# Reading an antibody interface with a bacterial response regulatory domain

The starting design is an antibody Fv that sits against helices and neighbouring loops of its target, a response regulatory domain-containing protein from Bacteria candidate phyla.

Target sequence: MRATPLAGVRILLVDDDELVRDSLQEFFVECGAVVVAAASARAGLKAFTQAPPDVLVSDLRMPPGEDGFWLIAAVRALRPEQGGEVPAVAVTGDVIAASQAMAAGFHAVHGKPPRLPDLAALVARLAGVA

Starting design: VH: EVQLLESGGRLVQPGGSLTLSCAASGFTFSSYYMSWLRQAPGKGLEWVSGIDGGTGTTYYAASVKGRFTISRDNSKNTLYLQMNSLTADDTAVYYCAKALGGFIPVLGFDYWGQGTLVTVSS VL: DIQMTQSPSTLSASVGDRVNITCRASQSVYEFLAWYQQKPGKAPKFLMYKADILGTGVPSRFSGSGSGTEFTLTISSLQPDDFATYYCQHGLYNPTTFGQGTKVEIK

Modelled complex:
């Protein structure tokens, strides 16, 4: 893995857990990514529409309020030129069937706590830089 | 103006094969999720298969998986459904439909063709 | 799979009546519900999406409400053109599924 395997990759990171969110943001920045972080699904959608990312990384469970399934459905309802086709990774601590997340429009599912080198490689592949 | 025109429906024997086509115009075909839906006589609507814009990822209802193959030719603006191992349960009017978006039809199907009838009978 | 259940199956009404059709989902589909109108021998017509947004050219006498698992289509003053079968549909996951339909007939 290169020292900056995500150089210039724009990531939108959505996770309601401050510790997880801060740790992942720090990790992705160390990999060279440009990260926008949001603490809720609605804040995530707002950030998405302002500046569509290269990859969406989202938690599935974000109580209270809308969850990651709502977020991906809202993103997939966008037109392609608005980023509706964005590569998306679900990161979850619950053992949720990967098929449910894939059926909802995620490209991959990664467990919590994440294996950081594996997550970076996945994001690089989805962004088309690996 | 969006237009979808299905063709290829006919009478076939059980176990037979058939390819349906849908000619599309009036929109950027390659950008949109496209689908086949069907309606058996006197019955409701059933989603059969779909294919994403861009990626071309394919999806199938459990009742047709392994027997039907959806494909698209973006250079000809044409959607296809290859139907194999047909049974009487496949008798229906088949509709070509365009989703509002390019992936999974989250907002539904805004344009439909007029349908083509497939009858599977001995 | 998400099951969509409509009620009533058949509804008899007169021109001018207010008509309500209910659609229930077996699990939350959030606001991602569409409605279709179908007349005999015709393709379905896209009526409404996102629970309450009218499709192009749909008259304002049609309205929608609901979120999560329960949704209602309302026709405020039924017109002769509105006698048809109505279907709800969720788009949240593959497979996308439809309700069984509600037939609106002349009383």
């Amino acid at each position: 893995m290169r020292a900056t395997p995500l150089a210039g990759v724009r990531i939108l990171l959505v996770d309601d857990d401050e510790l997880v969110r801060d740790s992942l943001q720090e990790f992705f920045v160390e990999c060279g990514a440009v990260v926008v972080a949001a603490a809720s699904a609605r804040a995530g959608l707002k950030a998405f529409t302002q500046a569509p990312p290269d990859v969406l990384v989202s938690d599935l469970r974000m109580p209270p309020g809308e969850d990651g399934f709502w977020l991906i459905a809202a993103v997939r309802a966008l037109r392609p030129e608005q980023g509706g086709e964005v590569p998306a990774v679900a990161v979850t601590g619950d053992v949720i069937a990967a098929s449910q997340a894939m059926a909802a429009g995620f490209h991959a599912v990664h467990g919590k706590p994440p294996r950081l080198p594996d997550l970076a490689a996945l994001v690089a592949r989805l962004a088309g830089v690996a | 103006e969006v237009q979808l025109l299905e063709s290829g429906g006919r009478l076939v024997q059980p176990g037979g094969s058939l390819t349906l086509s849908c000619a599309a115009s009036g929109f950027t075909f390659s950008s949109y999720y496209m689908s086949w839906l069907r309606q058996a006589p006197g019955k409701g609507l059933e989603w059969v298969s779909g294919i994403d814009g861009g990626t071309g990822t394919t999806y199938y209802a459990a009742s047709v998986k392994g027997r039907f193959t959806i494909s698209r030719d973006n250079s000809k603006n044409t959607l296809y459904l290859q139907m194999n191992s047909l049974t009487a349960d496949d008798t229906a009017v088949y509709y070509c439909a365009k989703a509002l978006g390019g992936f999974i039809p989250v907002l539904g199907f805004d344009y439909w063709g007029q349908g083509t009838l497939v009858t599977v009978s001995s | 799979d998400i099951q969509m259940t409509q009620s009533p199956s058949t509804l008899s009404a007169s021109v001018g009546d207010r008509v309500n059709i209910t659609c229930r989902a077996s699990q939350s589909v959030y606001e991602f519900l569409a409605w279709y109108q179908q007349k005999p021998g015709k393709a379905p017509k896209f009526l409404m999406y996102k629970a309450d947004i009218l499709g192009t050219g749909v008259p304002s006498r049609f309205s929608g409400s609901g979120s999560g698992t329960e949704f209602t289509l309302t026709i405020s003053s039924l017109q002769p053109d509105d006698f048809a079968t109505y279907y709800c549909q969720h788009g949240l996951y593959n497979p996308t599924t439809f309700g069984q339909g509600t037939k609106v007939e002349i009383k």

Numbering runs sequentially along each chain. Binder residues carry VH or VL, and all other numbered residues are the target's. Every structure here, and every verdict on whether binding rises, falls or holds, comes from computation rather than measurement.

In CDR-H3, VH Phe103, VH Ile104, VH Val106 and VH Leu107 cover a patch that includes target Ala73, Arg76, Ala77 and Ala104. In CDR-L1, VL Tyr30, VL Glu31 and VL Phe32 gather around Trp70. VL Tyr93 reaches the helix bearing Gln100, while CDR-H1 meets the loop at Arg79 and Pro80. Each variant is compared with the incumbent, the best design so far.

## CDR-H1 and the Arg79 loop

VH Tyr32 makes a hydrogen bond to target Arg79. Would the VH Tyr32Arg variant bind less well than the incumbent? Yes, it is predicted to bind less well. The hydrogen bond is gone and the arginine only grazes Pro80, perhaps because its positive charge keeps it away from Arg79.

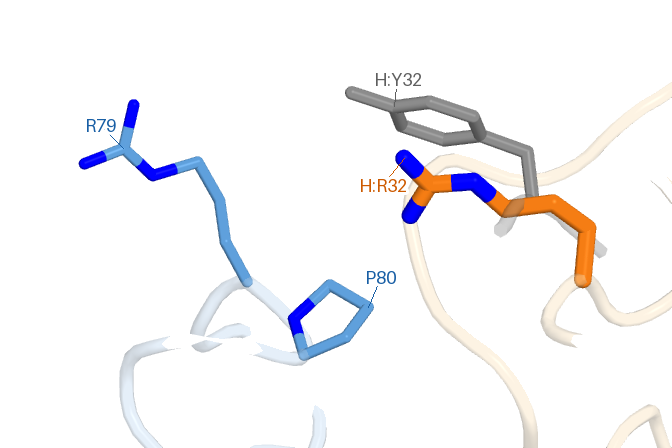
VH Tyr32Arg beside target Arg79 and Pro80, with the old side chain gray, the new one orange and the target's residues blue. Dashes in these pictures mark polar contacts in a single prediction; the text goes by what most predictions agree on, which may be fewer bonds.

## CDR-L1 and CDR-H3 along the Trp70 helix

VL Tyr30 hydrogen-bonds to target Asp67 and rests against Phe69 and Trp70. Would VL Tyr30Asp be a gain or a loss for binding? A large predicted loss. The variant cannot be placed reliably on the target. Aspartate removes the ring and would bring a negative charge near Asp67, and both probably count against it.

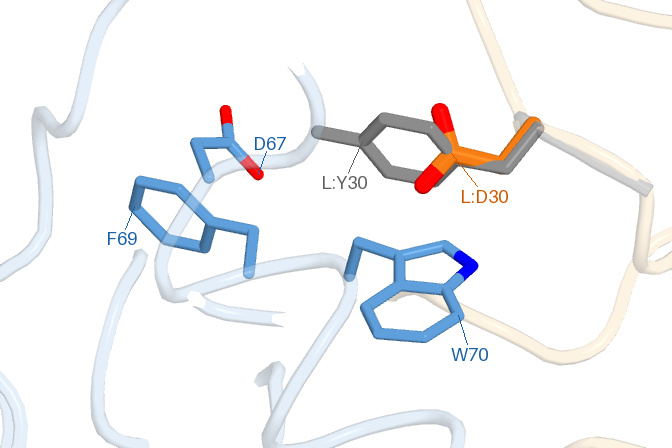
VL Tyr30Asp laid onto the earlier design's pose, with target Asp67, Phe69 and Trp70.

Glutamine is uncharged and could in principle also hydrogen-bond to Asp67. What is VL Tyr30Gln likely to do to binding? Diminish it greatly, according to the prediction. Again no dependable arrangement emerges, so charge repulsion is unlikely to be the whole story at this position.

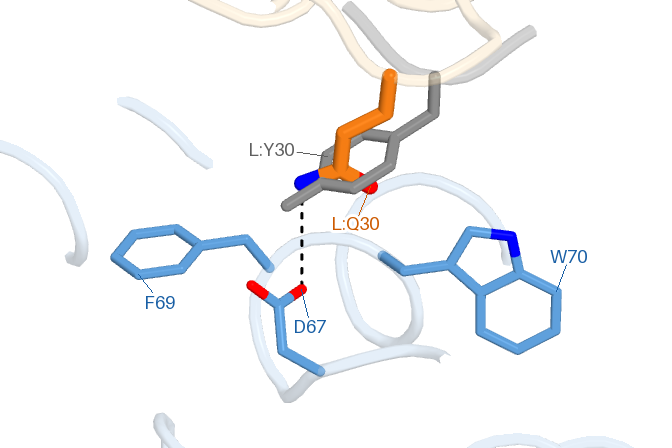
VL Tyr30Gln with target Asp67, Phe69 and Trp70.

VL Tyr30Lys offers Asp67 an opposite charge in place of the tyrosine's hydrogen bond. Is it true that this would impair recognition? True, predicted recognition suffers badly, and the model settles on no clear complex. Acidic, neutral and basic replacements all lack the ring, which suggests that aromatic packing against Phe69 and Trp70 is what matters.

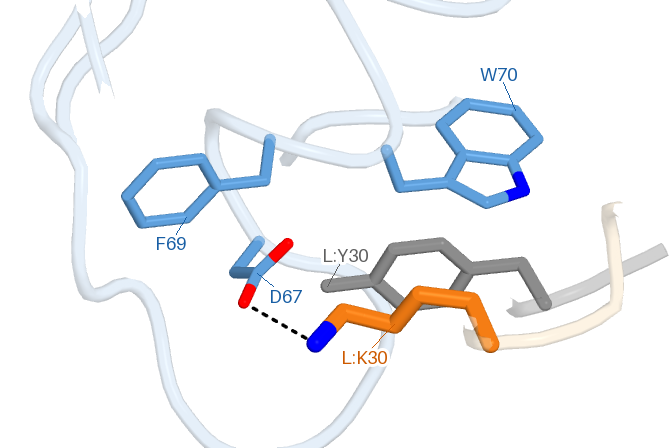
VL Tyr30Lys with target Asp67, Phe69 and Trp70.

VL Phe32 lies against target Trp70, Ala73 and Ala74. True or false, VL Phe32Asp makes a weaker binder? True, it is predicted to be far weaker. Its placement is uncertain, but a carboxylate would presumably pay heavily for shedding water against these nonpolar side chains.

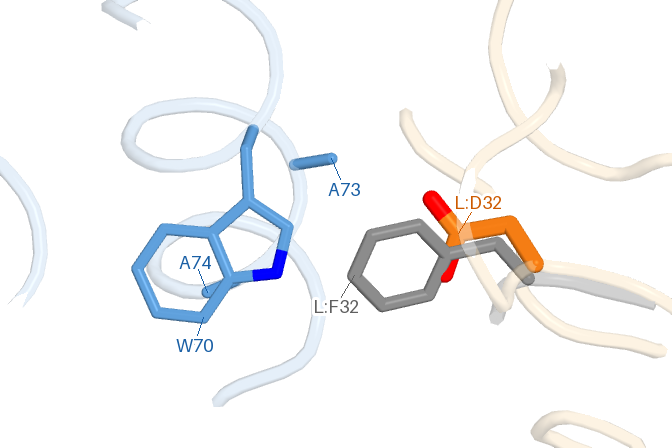
VL Phe32Asp laid onto the earlier design's pose, with target Trp70, Ala73 and Ala74.

Further along the helix, VH Leu107 covers target Ala77. Does VH Leu107Arg help, hurt or make no difference? It hurts predicted binding severely, leaving no trustworthy structure to inspect. Alanine offers a charged group no partner, and nearby Arg79 may repel it. The starting design remains the incumbent.

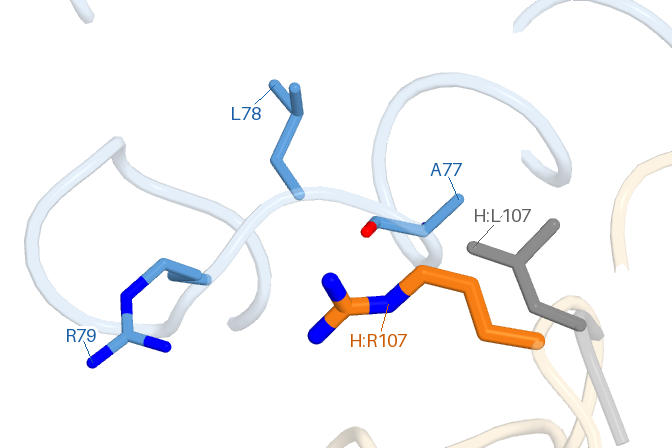
VH Leu107Arg with target Ala77, Leu78 and Arg79.

## CDR-H2 and CDR-L3

VH Gly53 only brushes target Glu85. Would the VH Gly53Asn variant bind less well than the incumbent? No, it is expected to bind about as well. The asparagine hydrogen-bonds to Glu85, and elsewhere VH Ile104 gains contact with Arg76 while VL Tyr93 loses Phe69. A new hydrogen bond may merely replace one made with water, or these shifts may cancel. The mutation is not kept.

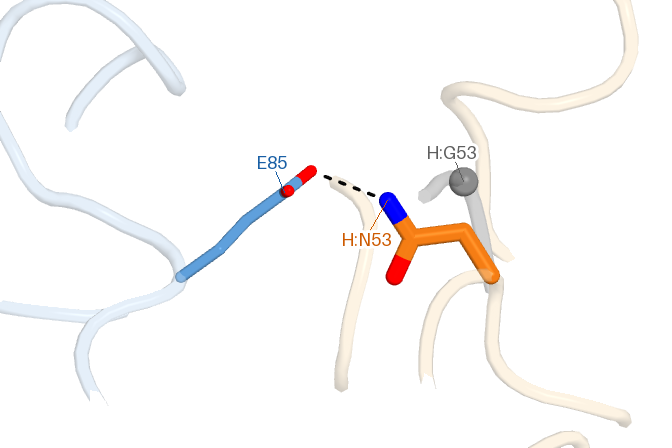
VH Gly53Asn with target Glu85.

VL Tyr93 touches target Phe69, Gln100, Ala103 and Ala104. Would VL Tyr93Arg be a gain or a loss? A gain in predicted binding, and this variant becomes the incumbent. Arginine gives up Phe69 but stays against Gln100, Ala103 and Ala104. Its long stem may cover the alanines while its polar tip suits the surroundings of Gln100, though the contacts alone do not establish why it does better.

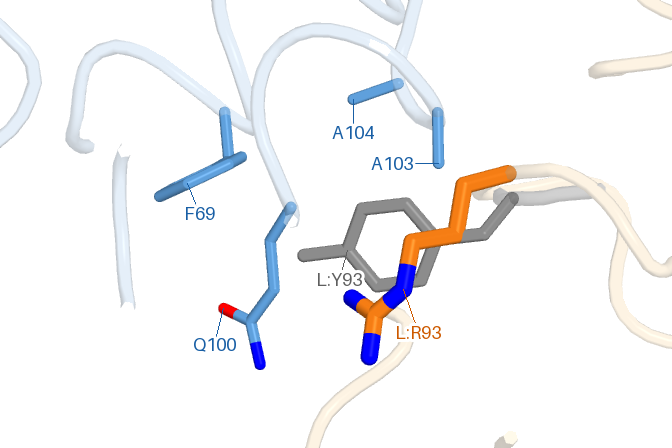
VL Tyr93Arg with target Phe69, Gln100, Ala103 and Ala104.

Next door, VL Leu92 makes only glancing contact with target Phe69, Ala73 and Ala104. What is VL Leu92Val likely to do to binding? Enhance it, the computation says, so it joins VL Tyr93Arg in the incumbent. Valine just skims Ala73, Ala103 and Ala104, while VH Ser31 regains contact with Pro80 and VL Phe32 loses Trp70. The benefit may be indirect, with a shorter side chain letting the Fv settle differently.

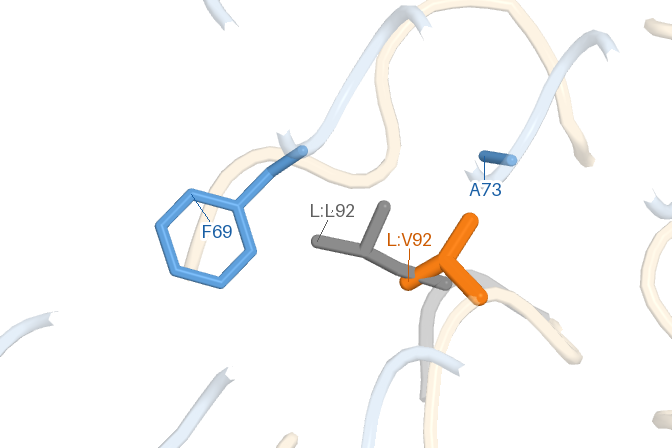
VL Leu92Val with target Phe69 and Ala73.

VH Asp52 has no lasting contact with the target. Suppose someone claims that VH Asp52Ser would impair recognition. Is that true? No, predicted recognition improves, and the mutation is carried forward with both VL changes. Serine makes no lasting contact either, so the contacts do not explain the gain. An effect on loop shape or local charge is possible.

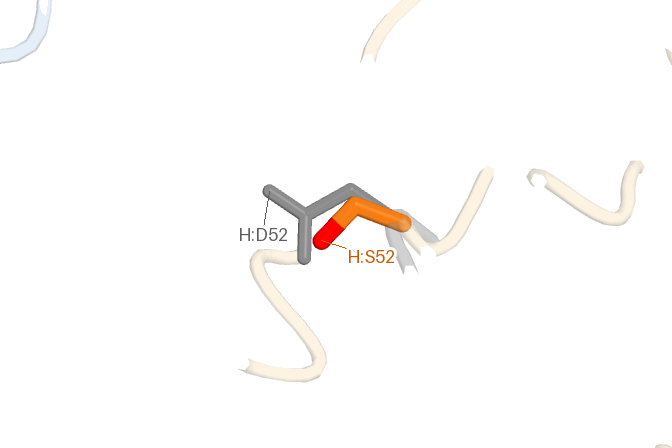
VH Asp52Ser, with no target residue close enough to be drawn.

## Around Ala73 and Ala77

In this incumbent, VH Val106 nestles against target Ala73, Arg76 and Ala77. Is it true or false that VH Val106Phe weakens the binder? True, its computed binding is far weaker. No convincing complex is found, plausibly because a phenyl ring needs more room than there is so close to the helix.

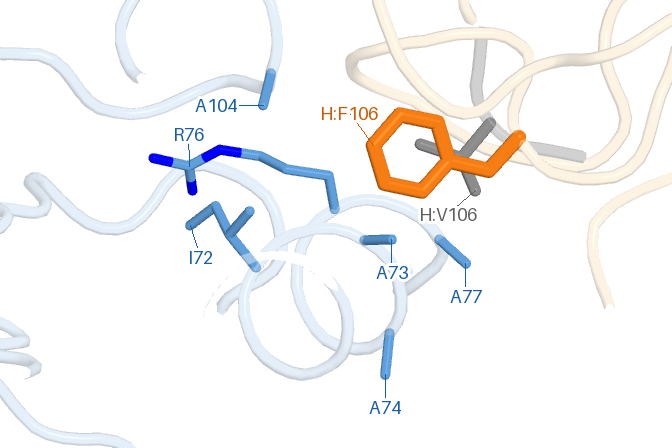
VH Val106Phe with target Ile72, Ala73, Ala74, Arg76, Ala77 and Ala104.

VL Phe32 now rests on target Ala73 and Ala74. How would you rate VL Phe32His: helpful, harmful or neutral? Very harmful to predicted binding. Histidine only grazes Ala73, Ala74 and Ala77. VL Tyr30 gains contact with Ala73 but loses its hydrogen bond to Asp67, VL Glu31 loses its bond to Trp70, and VH Val106 leaves Ala73. The smaller, more polar ring seems unable to hold its neighbours in place.

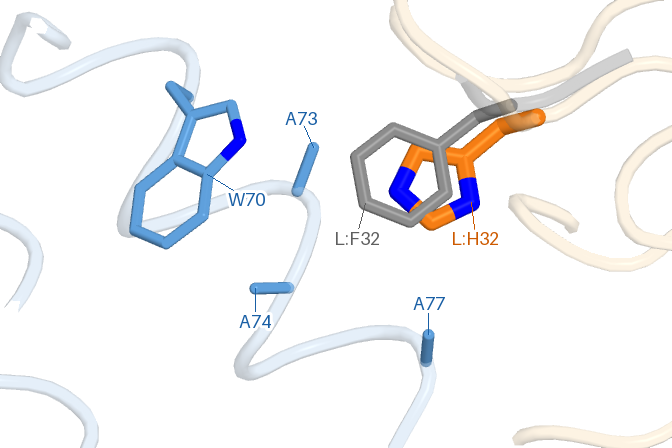
VL Phe32His with target Trp70, Ala73, Ala74 and Ala77.

VL Phe32Ile replaces the ring over those same alanines with a branched hydrocarbon. Would this variant bind less well than the incumbent? Yes, far less well in the prediction, and its position on the target is unresolved. Taken with aspartate and histidine, this suggests that the site needs a side chain at once large, flat and nonpolar.

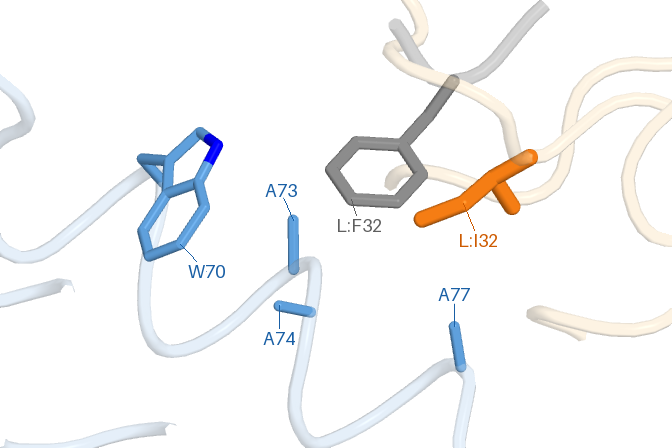
VL Phe32Ile with target Trp70, Ala73, Ala74 and Ala77.

VH Val106Ile adds one carbon to the side chain facing target Ala73, Arg76 and Ala77. Is that a gain or a loss? A large loss in modelled binding. Isoleucine touches the same residues, so the contacts offer no explanation. Since phenylalanine also fares badly, a tight limit on size is a reasonable inference.

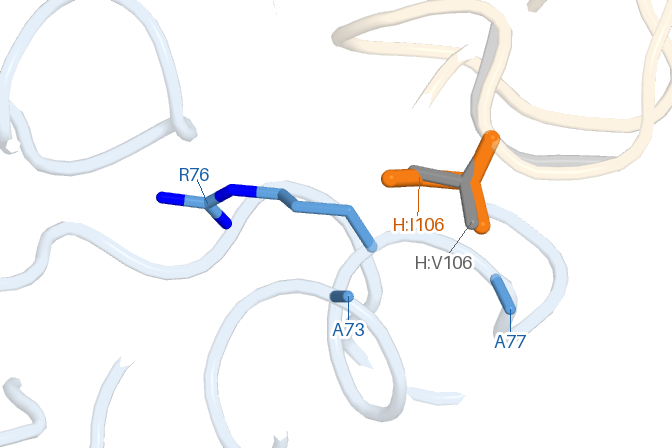
VH Val106Ile with target Ala73, Arg76 and Ala77.

## The acidic residues Glu85 and Asp67

VH Gly53 still lies just within reach of target Glu85. What is VH Gly53Lys likely to do to binding? It is predicted to diminish it. Lysine lies against Glu85 and forms a salt bridge, and VH Ile104 gains contact with Ala104. However, VH Ser31 and VH Tyr32 both lose Pro80, and VH Phe103 loses Gly105. Accommodating the long side chain may cost more packing than the charge pair repays.

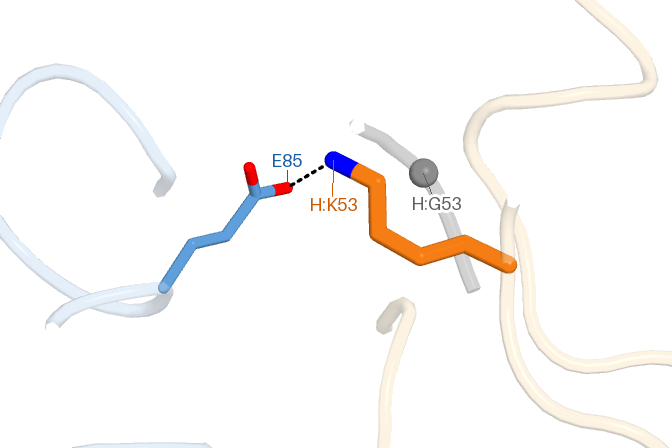
VH Gly53Lys with target Glu85.

VL Tyr30 still bonds to target Asp67 and leans on Phe69 and Trp70. Is it true that VL Tyr30Lys would impair recognition when made in the present incumbent? True, predicted recognition falls sharply, and the incumbent stands. No reliable pose appears, which suggests that the changes elsewhere have not relieved the dependence on tyrosine.

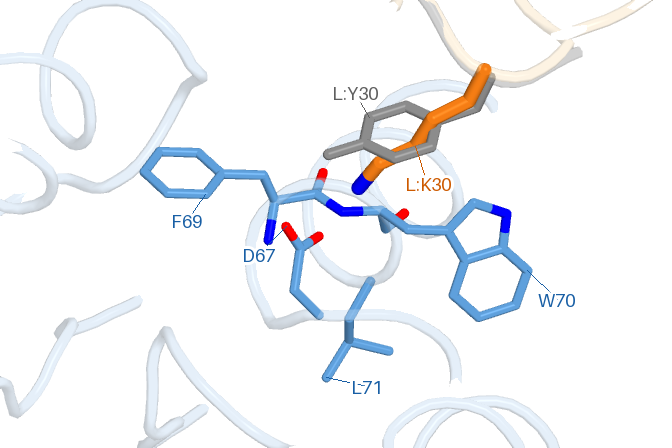
VL Tyr30Lys laid onto the earlier design's pose, with target Asp67, Phe69, Trp70 and Leu71.

## The whole interface

The best design overall is VH Asp52Ser + VL Leu92Val + VL Tyr93Arg, predicted to bind far better than the start.

Final sequence: VH: EVQLLESGGRLVQPGGSLTLSCAASGFTFSSYYMSWLRQAPGKGLEWVSGISGGTGTTYYAASVKGRFTISRDNSKNTLYLQMNSLTADDTAVYYCAKALGGFIPVLGFDYWGQGTLVTVSS VL: DIQMTQSPSTLSASVGDRVNITCRASQSVYEFLAWYQQKPGKAPKFLMYKADILGTGVPSRFSGSGSGTEFTLTISSLQPDDFATYYCQHGVRNPTTFGQGTKVEIK

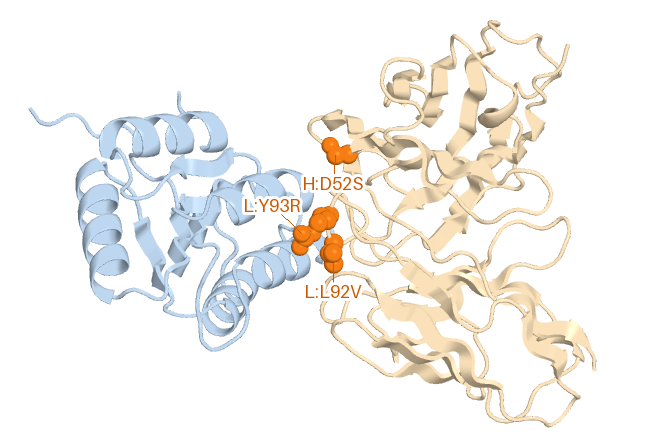
The whole final complex, with the target pale blue, the binder pale orange and the side chains that differ from the start as orange spheres.

In this confidently modelled interface, VL Arg93 hydrogen-bonds to target Gln100, and VL Asn94 makes a backbone-to-backbone hydrogen bond with Ala103. VL Glu31 bonds to Trp70, and VH Phe103 lies against Arg76, Gly105 and His107. VH Tyr32 now rests on Pro80, while VH Lys98 sits near the like charge of Arg79, a possible liability that no variant tests.

What, then, does this target want? The predictions favor closely fitted aromatic and nonpolar side chains along the helix from Phe69 to Ala77: tyrosine at VL 30, phenylalanine at VL 32, compact valine at VH 106 and leucine at VH 107. Around that core they favor arginine at VL 93, valine at VL 92 and serine at VH 52, although the last two make little or no contact.

They argue against replacing the CDR-L1 rings, enlarging VH Val106 or bringing arginine close to Arg79. Nor do they reward reaching for Glu85 from VH 53, where a new hydrogen bond brings no predicted gain and a salt bridge comes with a predicted loss.